The binder covers a patch of carbonic anhydrase from Candidatus Komeilibacteria where an exposed β-strand runs beside a helix and continues into a loop. The strand offers backbone hydrogen bonds, hydrophobic side chains lie between strand and helix, and charged ones sit around them.

The target sequence: MHKKYSTPLATLPFEKHRCSSAAISCIDFRFLDADQKFIHSLTEGNFDHIKIAGAGKILLAGSPLRGEITNTIRNVCVKLHGITELIVLNHWDCGAYGSSKSFSSPQEEEERHIRDLTEVRSFLHSEFPSLAIIVGYSTVTGGQLEYRLVEHNGAPGNR

The starting design, a 64-residue minibinder: MKAKVEKKNGDIIIIFSQRFKDGMKFTLDLYTFKKDTDEKKSFKWAKKRFKKIVKRYLKYKKKQ

Structure prediction before any mutation:
Amino acid sequence: MHKKYSTPLATLPFEKHRCSSAAISCIDFRFLDADQKFIHSLTEGNFDHIKIAGAGKILLAGSPLRGEITNTIRNVCVKLHGITELIVLNHWDCGAYGSSKSFSSPQEEEERHIRDLTEVRSFLHSEFPSLAIIVGYSTVTGGQLEYRLVEHNGAPGNR
Amino acid sequence: MKAKVEKKNGDIIIIFSQRFKDGMKFTLDLYTFKKDTDEKKSFKWAKKRFKKIVKRYLKYKKKQ
Repeated sequence: MHKKYSTPLATLPFEKHRCSSAAISCIDFRFLDADQKFIHSLTEGNFDHIKIAGAGKILLAGSPLRGEITNTIRNVCVKLHGITELIVLNHWDCGAYGSSKSFSSPQEEEERHIRDLTEVRSFLHSEFPSLAIIVGYSTVTGGQLEYRLVEHNGAPGNR
Repeated sequence: MKAKVEKKNGDIIIIFSQRFKDGMKFTLDLYTFKKDTDEKKSFKWAKKRFKKIVKRYLKYKKKQ
């Protein structure tokens, strides 16, 4: 261990092993920086970040990884880190969905992602009734990167 | 920041959006259940939440 590097980097929570949020997003490198910035606009600091091909798709019924990712959220994110908020972000032109070319229109693609995310939100709410579940979809239109959040019933206590 | 309320089949959708100079745009769609939800309270909550998201984004960008 080098004494010259004993000063911890910035706000790494060396004295605390907890955070308020977890996020699931795709491994797609094109959205790496933008997803990071957007998630930081939603959270109060650090967050657990699970990056996996297909993002919310892996939490749909029948997905081979659904059980494993749900257990990670439960045992690490909730139990160990103490999260109260879970964010799931899908994105336009996702390879796990067959990319944009597999859809007949941008509208059909967005509708498919929003439908899937709505199902994912319902599943996660059932599994984690005390978590705030936030789902979103990112698109590129006219040179603009848009993040659309879909929420229900306002405040978490106002279901 | 732009705000819109859409009413469809008894449901109320409260929409906030904001364009940024860096080419980003954020949109918040809040779906409310008309019978169970005070529209005015939901609008105030969504506005407050969206303003907070925008403020955090701008603050985060300054640190970049």

The binder's third strand pairs with the target backbone from L145 to N153. Its helix lies against the target's K37 to E44 stretch and also reaches the loop at G154 and A155. All structures and binding outcomes here come from a model that predicts structure, and none has been measured. Each candidate is an edit of the parent sequence, the best design so far, and is compared with it.

## Candidate 1: L28F

L28, on the binder's pairing strand, rests against target L149 and E151. With phenylalanine in its place, the design is predicted to bind far worse. The ring reaches the same residues, but binder M24 loses touch with target A34 and binder D29 sits less closely against target R148. New polar contacts elsewhere do not compensate. The extra bulk may disturb how the strand is seated.

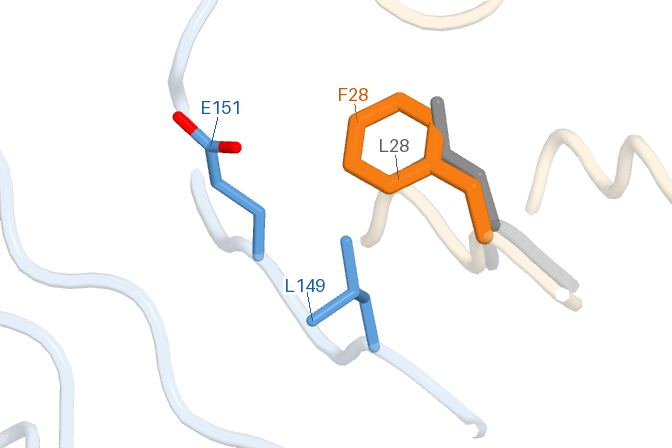
L28F beside target L149 and E151, with the old side chain in gray, the new one in orange and target residues in blue. These views use one predicted model apiece and draw its polar contacts as dashes; some don't hold up in repeat predictions, and the text doesn't count them.

## Candidate 2: Y57F

This edit removes the hydroxyl from Y57, a binder helix residue touching target S41. The calculation strongly disfavors it. F57 keeps S41 and adds target K37, while farther away binder T27 loses its hydrogen bond to target E146. The hydroxyl may suit these polar surroundings, but the contacts do not explain so large a drop.

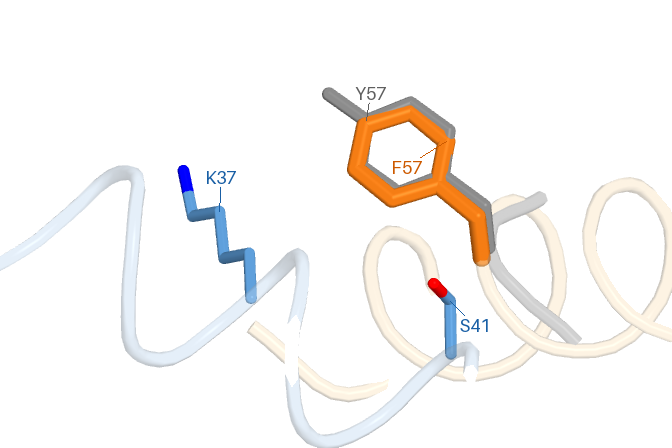
Y57F with target K37 and S41.

## Candidate 3: T27V

On the binder strand, T27 hydrogen-bonds to target E146 and leans on R148. Valine, similar in shape but with a methyl for the hydroxyl, is predicted to bind better, and T27V joins the parent sequence.

V27 lies against both E146 and R148 and retains the backbone bonds to target Y147 and L149. Binder K25 also gains a salt bridge to E146. Charged side chains have nonpolar stems, and valine probably covers these while leaving the glutamate's tip to the lysine.

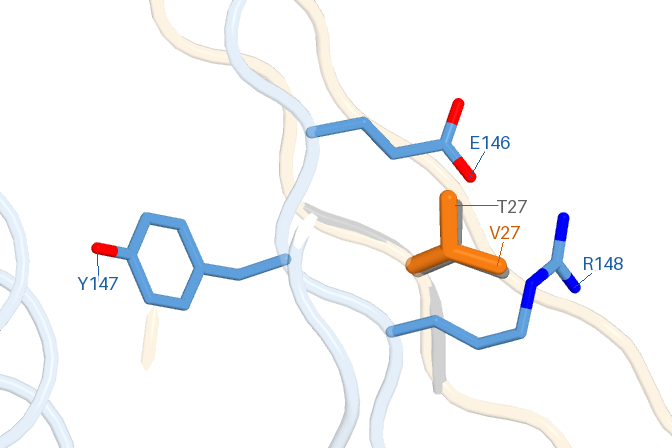
T27V next to target E146, Y147 and R148.

## Candidate 4: T37S

T37 sits in a binder loop and has no lasting contact with the target. Trimming it to serine leaves the ranking about where it was, and the edit is not kept. Serine finds no partner either, so the missing methyl seems to matter little.

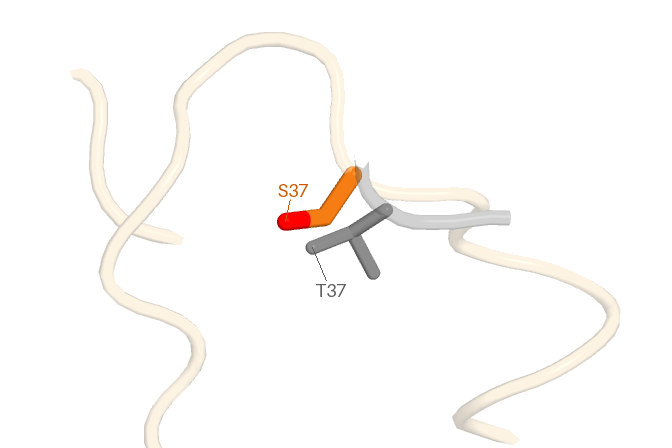
T37S, with no target residue near enough to be drawn.

## Candidate 5: D29P

Binder D29 forms a salt bridge with target R148, and its backbone pairs with L149 and E151. Proline at this strand position ranks far lower, and the model cannot place the binder reliably. Proline lacks both the charge and the backbone NH, and its ring fits poorly within a strand, so it likely breaks the pairing.

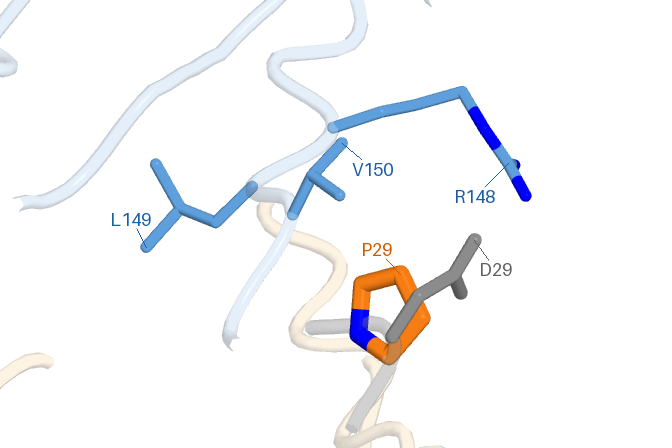
D29P alongside target R148, L149 and V150.

## Candidate 6: Y31T

At the end of the binder strand, Y31 lays its ring against target V150 and H152 while its backbone bonds to E151 and N153. The calculation favors threonine here, making the parent sequence T27V/Y31T.

T31 preserves the backbone bonds and gives up the ring's contacts, so the contacts alone do not account for the gain. One possibility is that threonine, a β-branched residue well suited to strands, steadies the end of the pairing.

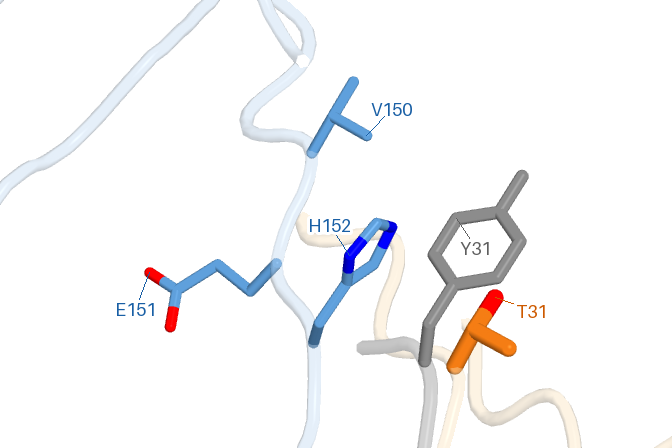
Y31T near target V150, E151 and H152.

## Candidate 7: D29E

Glutamate lengthens binder D29, the salt-bridge partner of target R148, by one carbon. Predicted binding is essentially unchanged, and aspartate stays. E29 lies less snugly against R148 but holds the salt bridge and the backbone bonds. Taken with the proline result, this suggests that length is negotiable when charge and pairing survive.

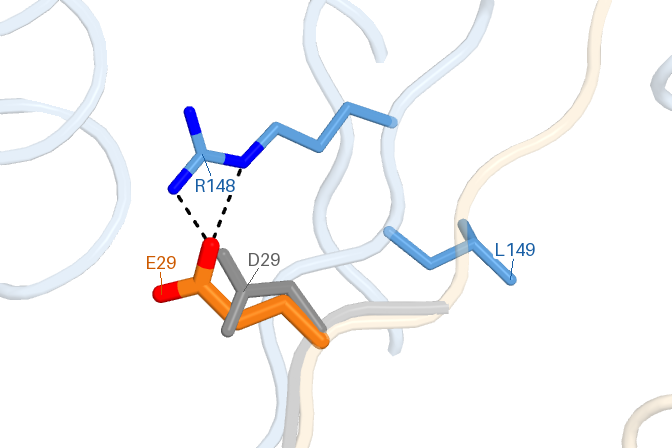
D29E with target R148 and L149.

## Candidate 8: Y60I

Y60, late in the binder helix, touches target K37 and H40. An isoleucine there ranks about level with the parent sequence and is not carried forward. I60 meets target H40 and S41, while binder F26 and Y57 lose contact with target S41 and K37, respectively. This edge of the interface apparently does not require a ring.

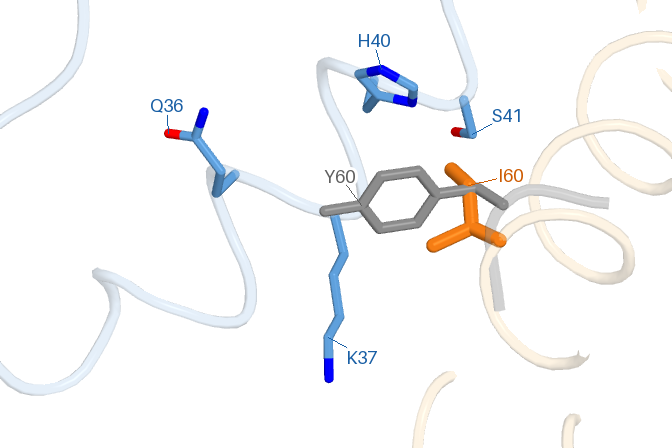
Y60I by target Q36, K37, H40 and S41.

## Candidate 9: R49I

From the binder helix, R49 lies along target E151 and forms a salt bridge with it. Swapping in isoleucine makes predicted binding much worse. I49 touches target P156 instead, and binder L28 also loses E151. A short nonpolar side chain presumably cannot replace arginine's reach and charge.

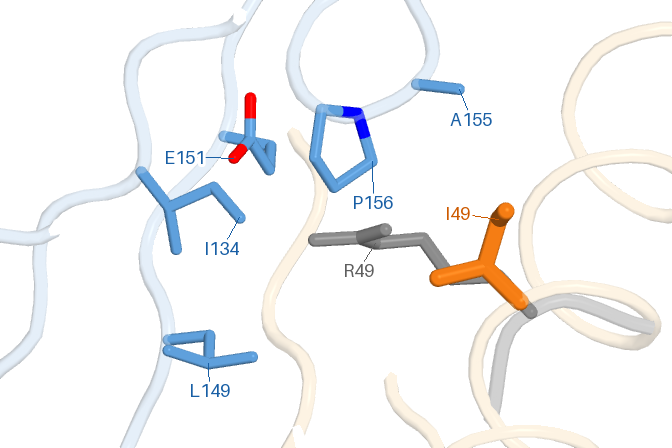
R49I among target I134, L149, E151, A155 and P156.

## Candidate 10: T37S

The serine edit in the binder loop returns, now on the T27V/Y31T parent sequence, where T37 just grazes target N158. The calculation has no real preference, so threonine remains. S37 brushes N158 just as lightly, and binder L30 loses contact with target G154 at no evident cost. The position looks peripheral.

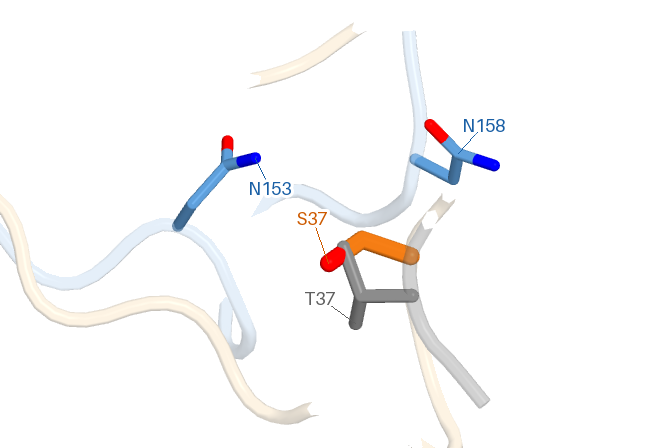
T37S near target N153 and N158.

## Candidate 11: F26L

F26 extends from the binder strand to F38 and S41 on the target helix. Leucine, still hydrophobic but smaller, is heavily disfavored by the calculation. No dependable arrangement of the complex emerges, so there are no new contacts to read. Hydrophobicity alone seems insufficient, and the broad, flat ring may be needed to fill this space.

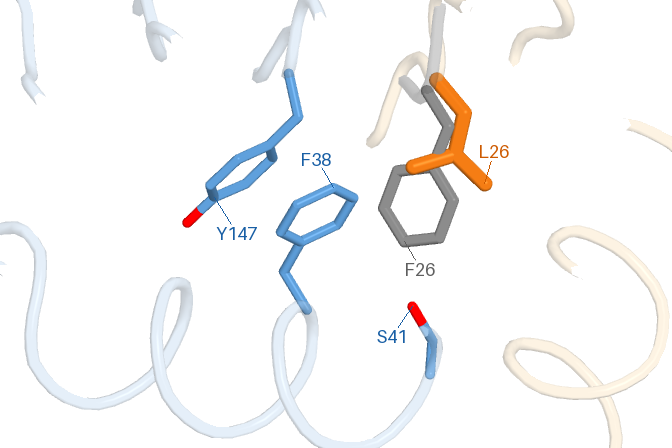
F26L with target F38, S41 and Y147.

## Candidate 12: L28I

Binder L28 contacts target L149 and E151, and isoleucine keeps its volume while moving the branch closer to the backbone. This candidate ranks far below the parent sequence. I28 only skims target F38 and L149, and binder D29 loses its salt bridge to target R148. Since phenylalanine also fares badly, the site appears to select for leucine's particular shape.

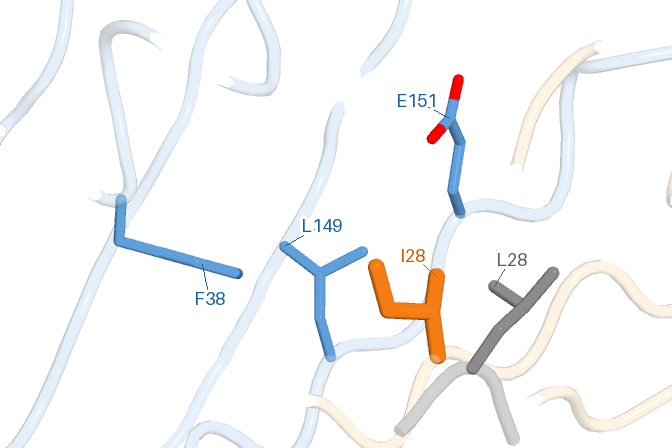
L28I beside target F38, L149 and E151.

## Candidate 13: I53N

I53, in the binder helix, nestles against target S41 and L42. Changing it to asparagine gives a design predicted to bind much worse. N53 makes only glancing contact with those residues and target L149. The likely cost is trading a close hydrophobic fit for an amide with no hydrogen-bond partner on the target.

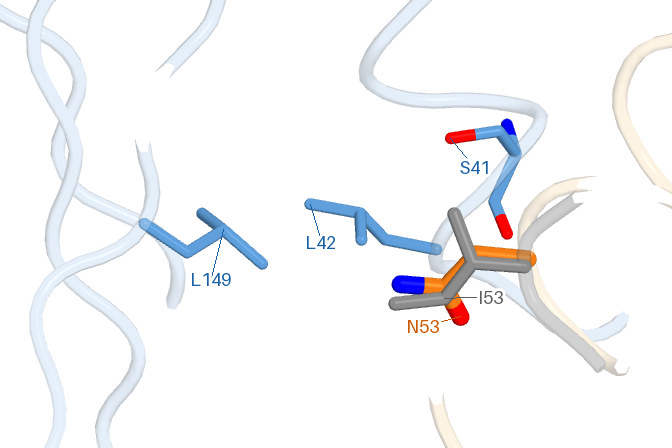
I53N next to target S41, L42 and L149.

## Candidate 14: F26V

Valine replaces the binder's F26 ring, which sits against target F38 and S41. The ranking falls sharply, and the binder's position becomes uncertain. Valine generally suits strands, but it is even smaller than leucine and probably falls short of the target helix.

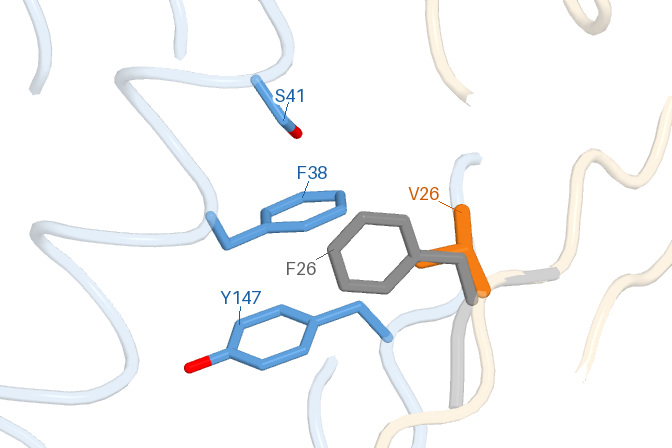
F26V alongside target F38, S41 and Y147.

## Candidate 15: V27A

Binder V27 spans target E146 and R148, and alanine cuts it back to a single methyl. The result is predicted to bind worse. A27 maintains the backbone pairing and the R148 contact but no longer reaches E146, which supports the idea that valine helps by covering both stems.

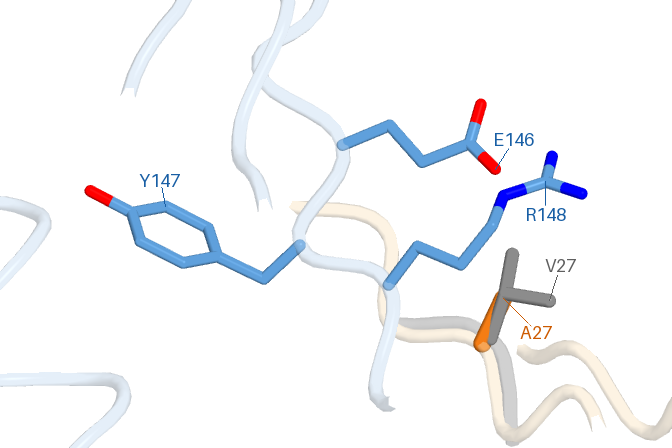
V27A with target E146, Y147 and R148.

## Candidate 16: V27Y

Tyrosine puts a large ring where binder V27 meets target E146 and R148. The calculation disfavors it by a wide margin. Y27 still touches both and keeps the backbone bonds, but the salt bridge from binder K25 to target E146 disappears. The ring may crowd that pair. Across threonine, valine, alanine and tyrosine, a compact, branched, nonpolar side chain seems to fit best.

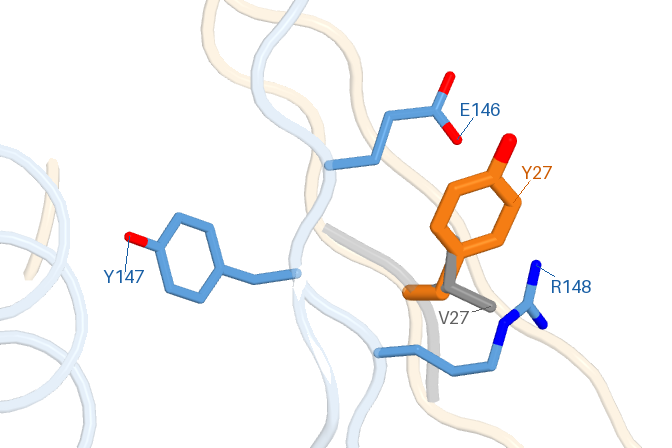
V27Y by target E146, Y147 and R148.

## Candidate 17: R56M

R56 on the binder helix lies against target S41 and E44, forms a salt bridge with E44 and hydrogen-bonds to the backbone of L42. Methionine, long but uncharged, ranks much lower. M56 still rests on S41 and E44 but makes neither polar interaction, suggesting that arginine's charged tip supplies much of its value.

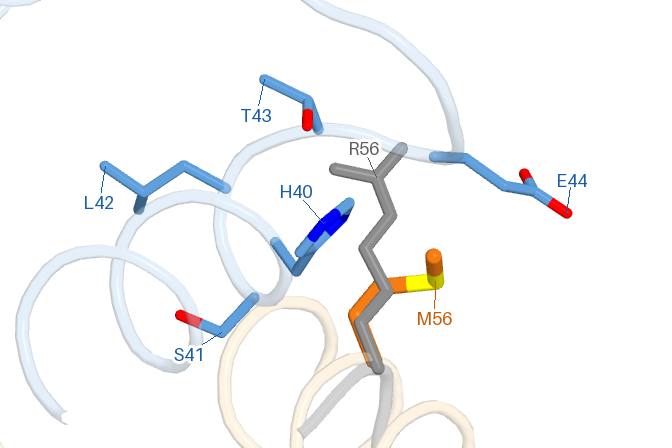
R56M along target H40, S41, L42, T43 and E44.

## Candidate 18: M24N

Near the start of the binder strand, M24 tucks among target A34, L145 and Y147. With asparagine there, predicted binding is far worse, and the model settles on no trustworthy placement. A shorter, polar side chain is probably a poor match for this hydrophobic cluster.

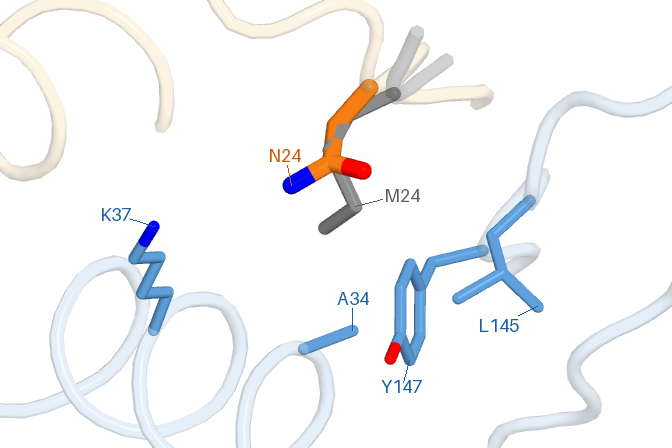
M24N among target A34, K37, L145 and Y147.

## Candidate 19: F26K

Lysine brings a flexible, charged chain to the spot where binder F26 contacts target F38 and S41. It is strongly disfavored by the calculation, which leaves the binding geometry unresolved. Burying a charge could add a penalty, but the feature shared with leucine and valine is the loss of the ring.

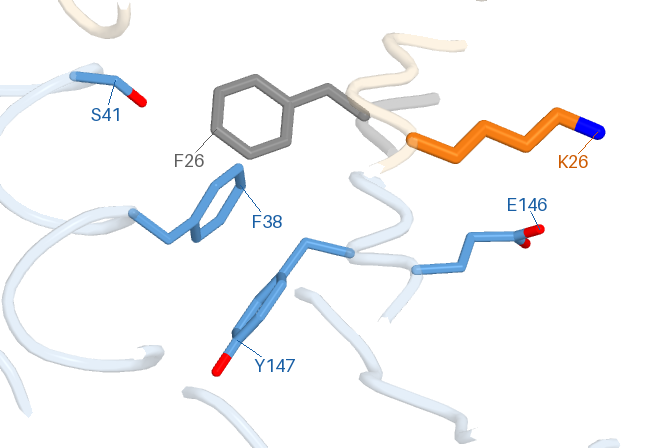
F26K laid onto the parent sequence's pose, with target F38, S41, E146 and Y147.

## The final design and what the target wants

The best design overall is T27V/Y31T, from candidate 6. It ranks far higher than the starting design, and its interface is predicted with confidence.

Its sequence: MKAKVEKKNGDIIIIFSQRFKDGMKFVLDLTTFKKDTDEKKSFKWAKKRFKKIVKRYLKYKKKQ

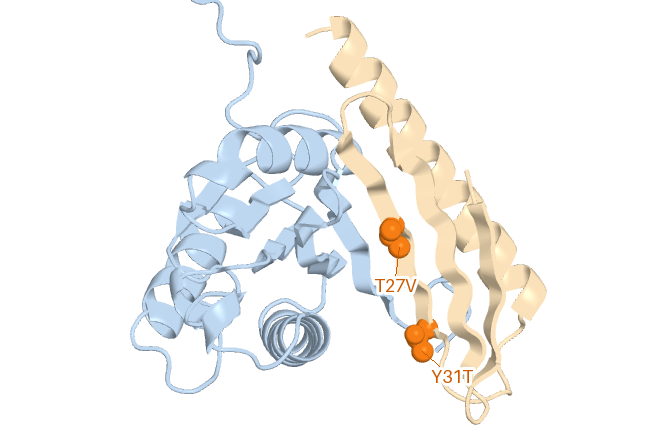
The whole final complex, with the target in pale blue, the binder in pale orange and the side chains changed by T27V/Y31T as orange spheres.

The predictions favor a binder strand that pairs without interruption along target L145 to N153, backed by closely fitted hydrophobic side chains. These are binder M24 against target A34, L145 and Y147, the ring of F26 against target F38, and L28 against target L149, joined from the binder helix by I53 against target L42. Valine is the preferred residue at binder position 27, over the stems of target E146 and R148, and threonine is preferred to tyrosine at 31.

Around this core, the predictions favor complementary charges: binder arginines at 49 and 56 for target E151 and E44, and either acidic residue at 29 for target R148. Tyrosine is favored over phenylalanine at binder position 57, for unclear reasons, whereas 37 accepts serine and 60 accepts isoleucine.

In the binder, the calculations argue against proline at 29, asparagine at the hydrophobic positions 24 and 53, uncharged replacements for either of those arginines, and a smaller or much larger residue at 27. They also warn against assuming that a similar side chain will do, since F26L, L28I and Y57F all look conservative and are all predicted to bind far worse.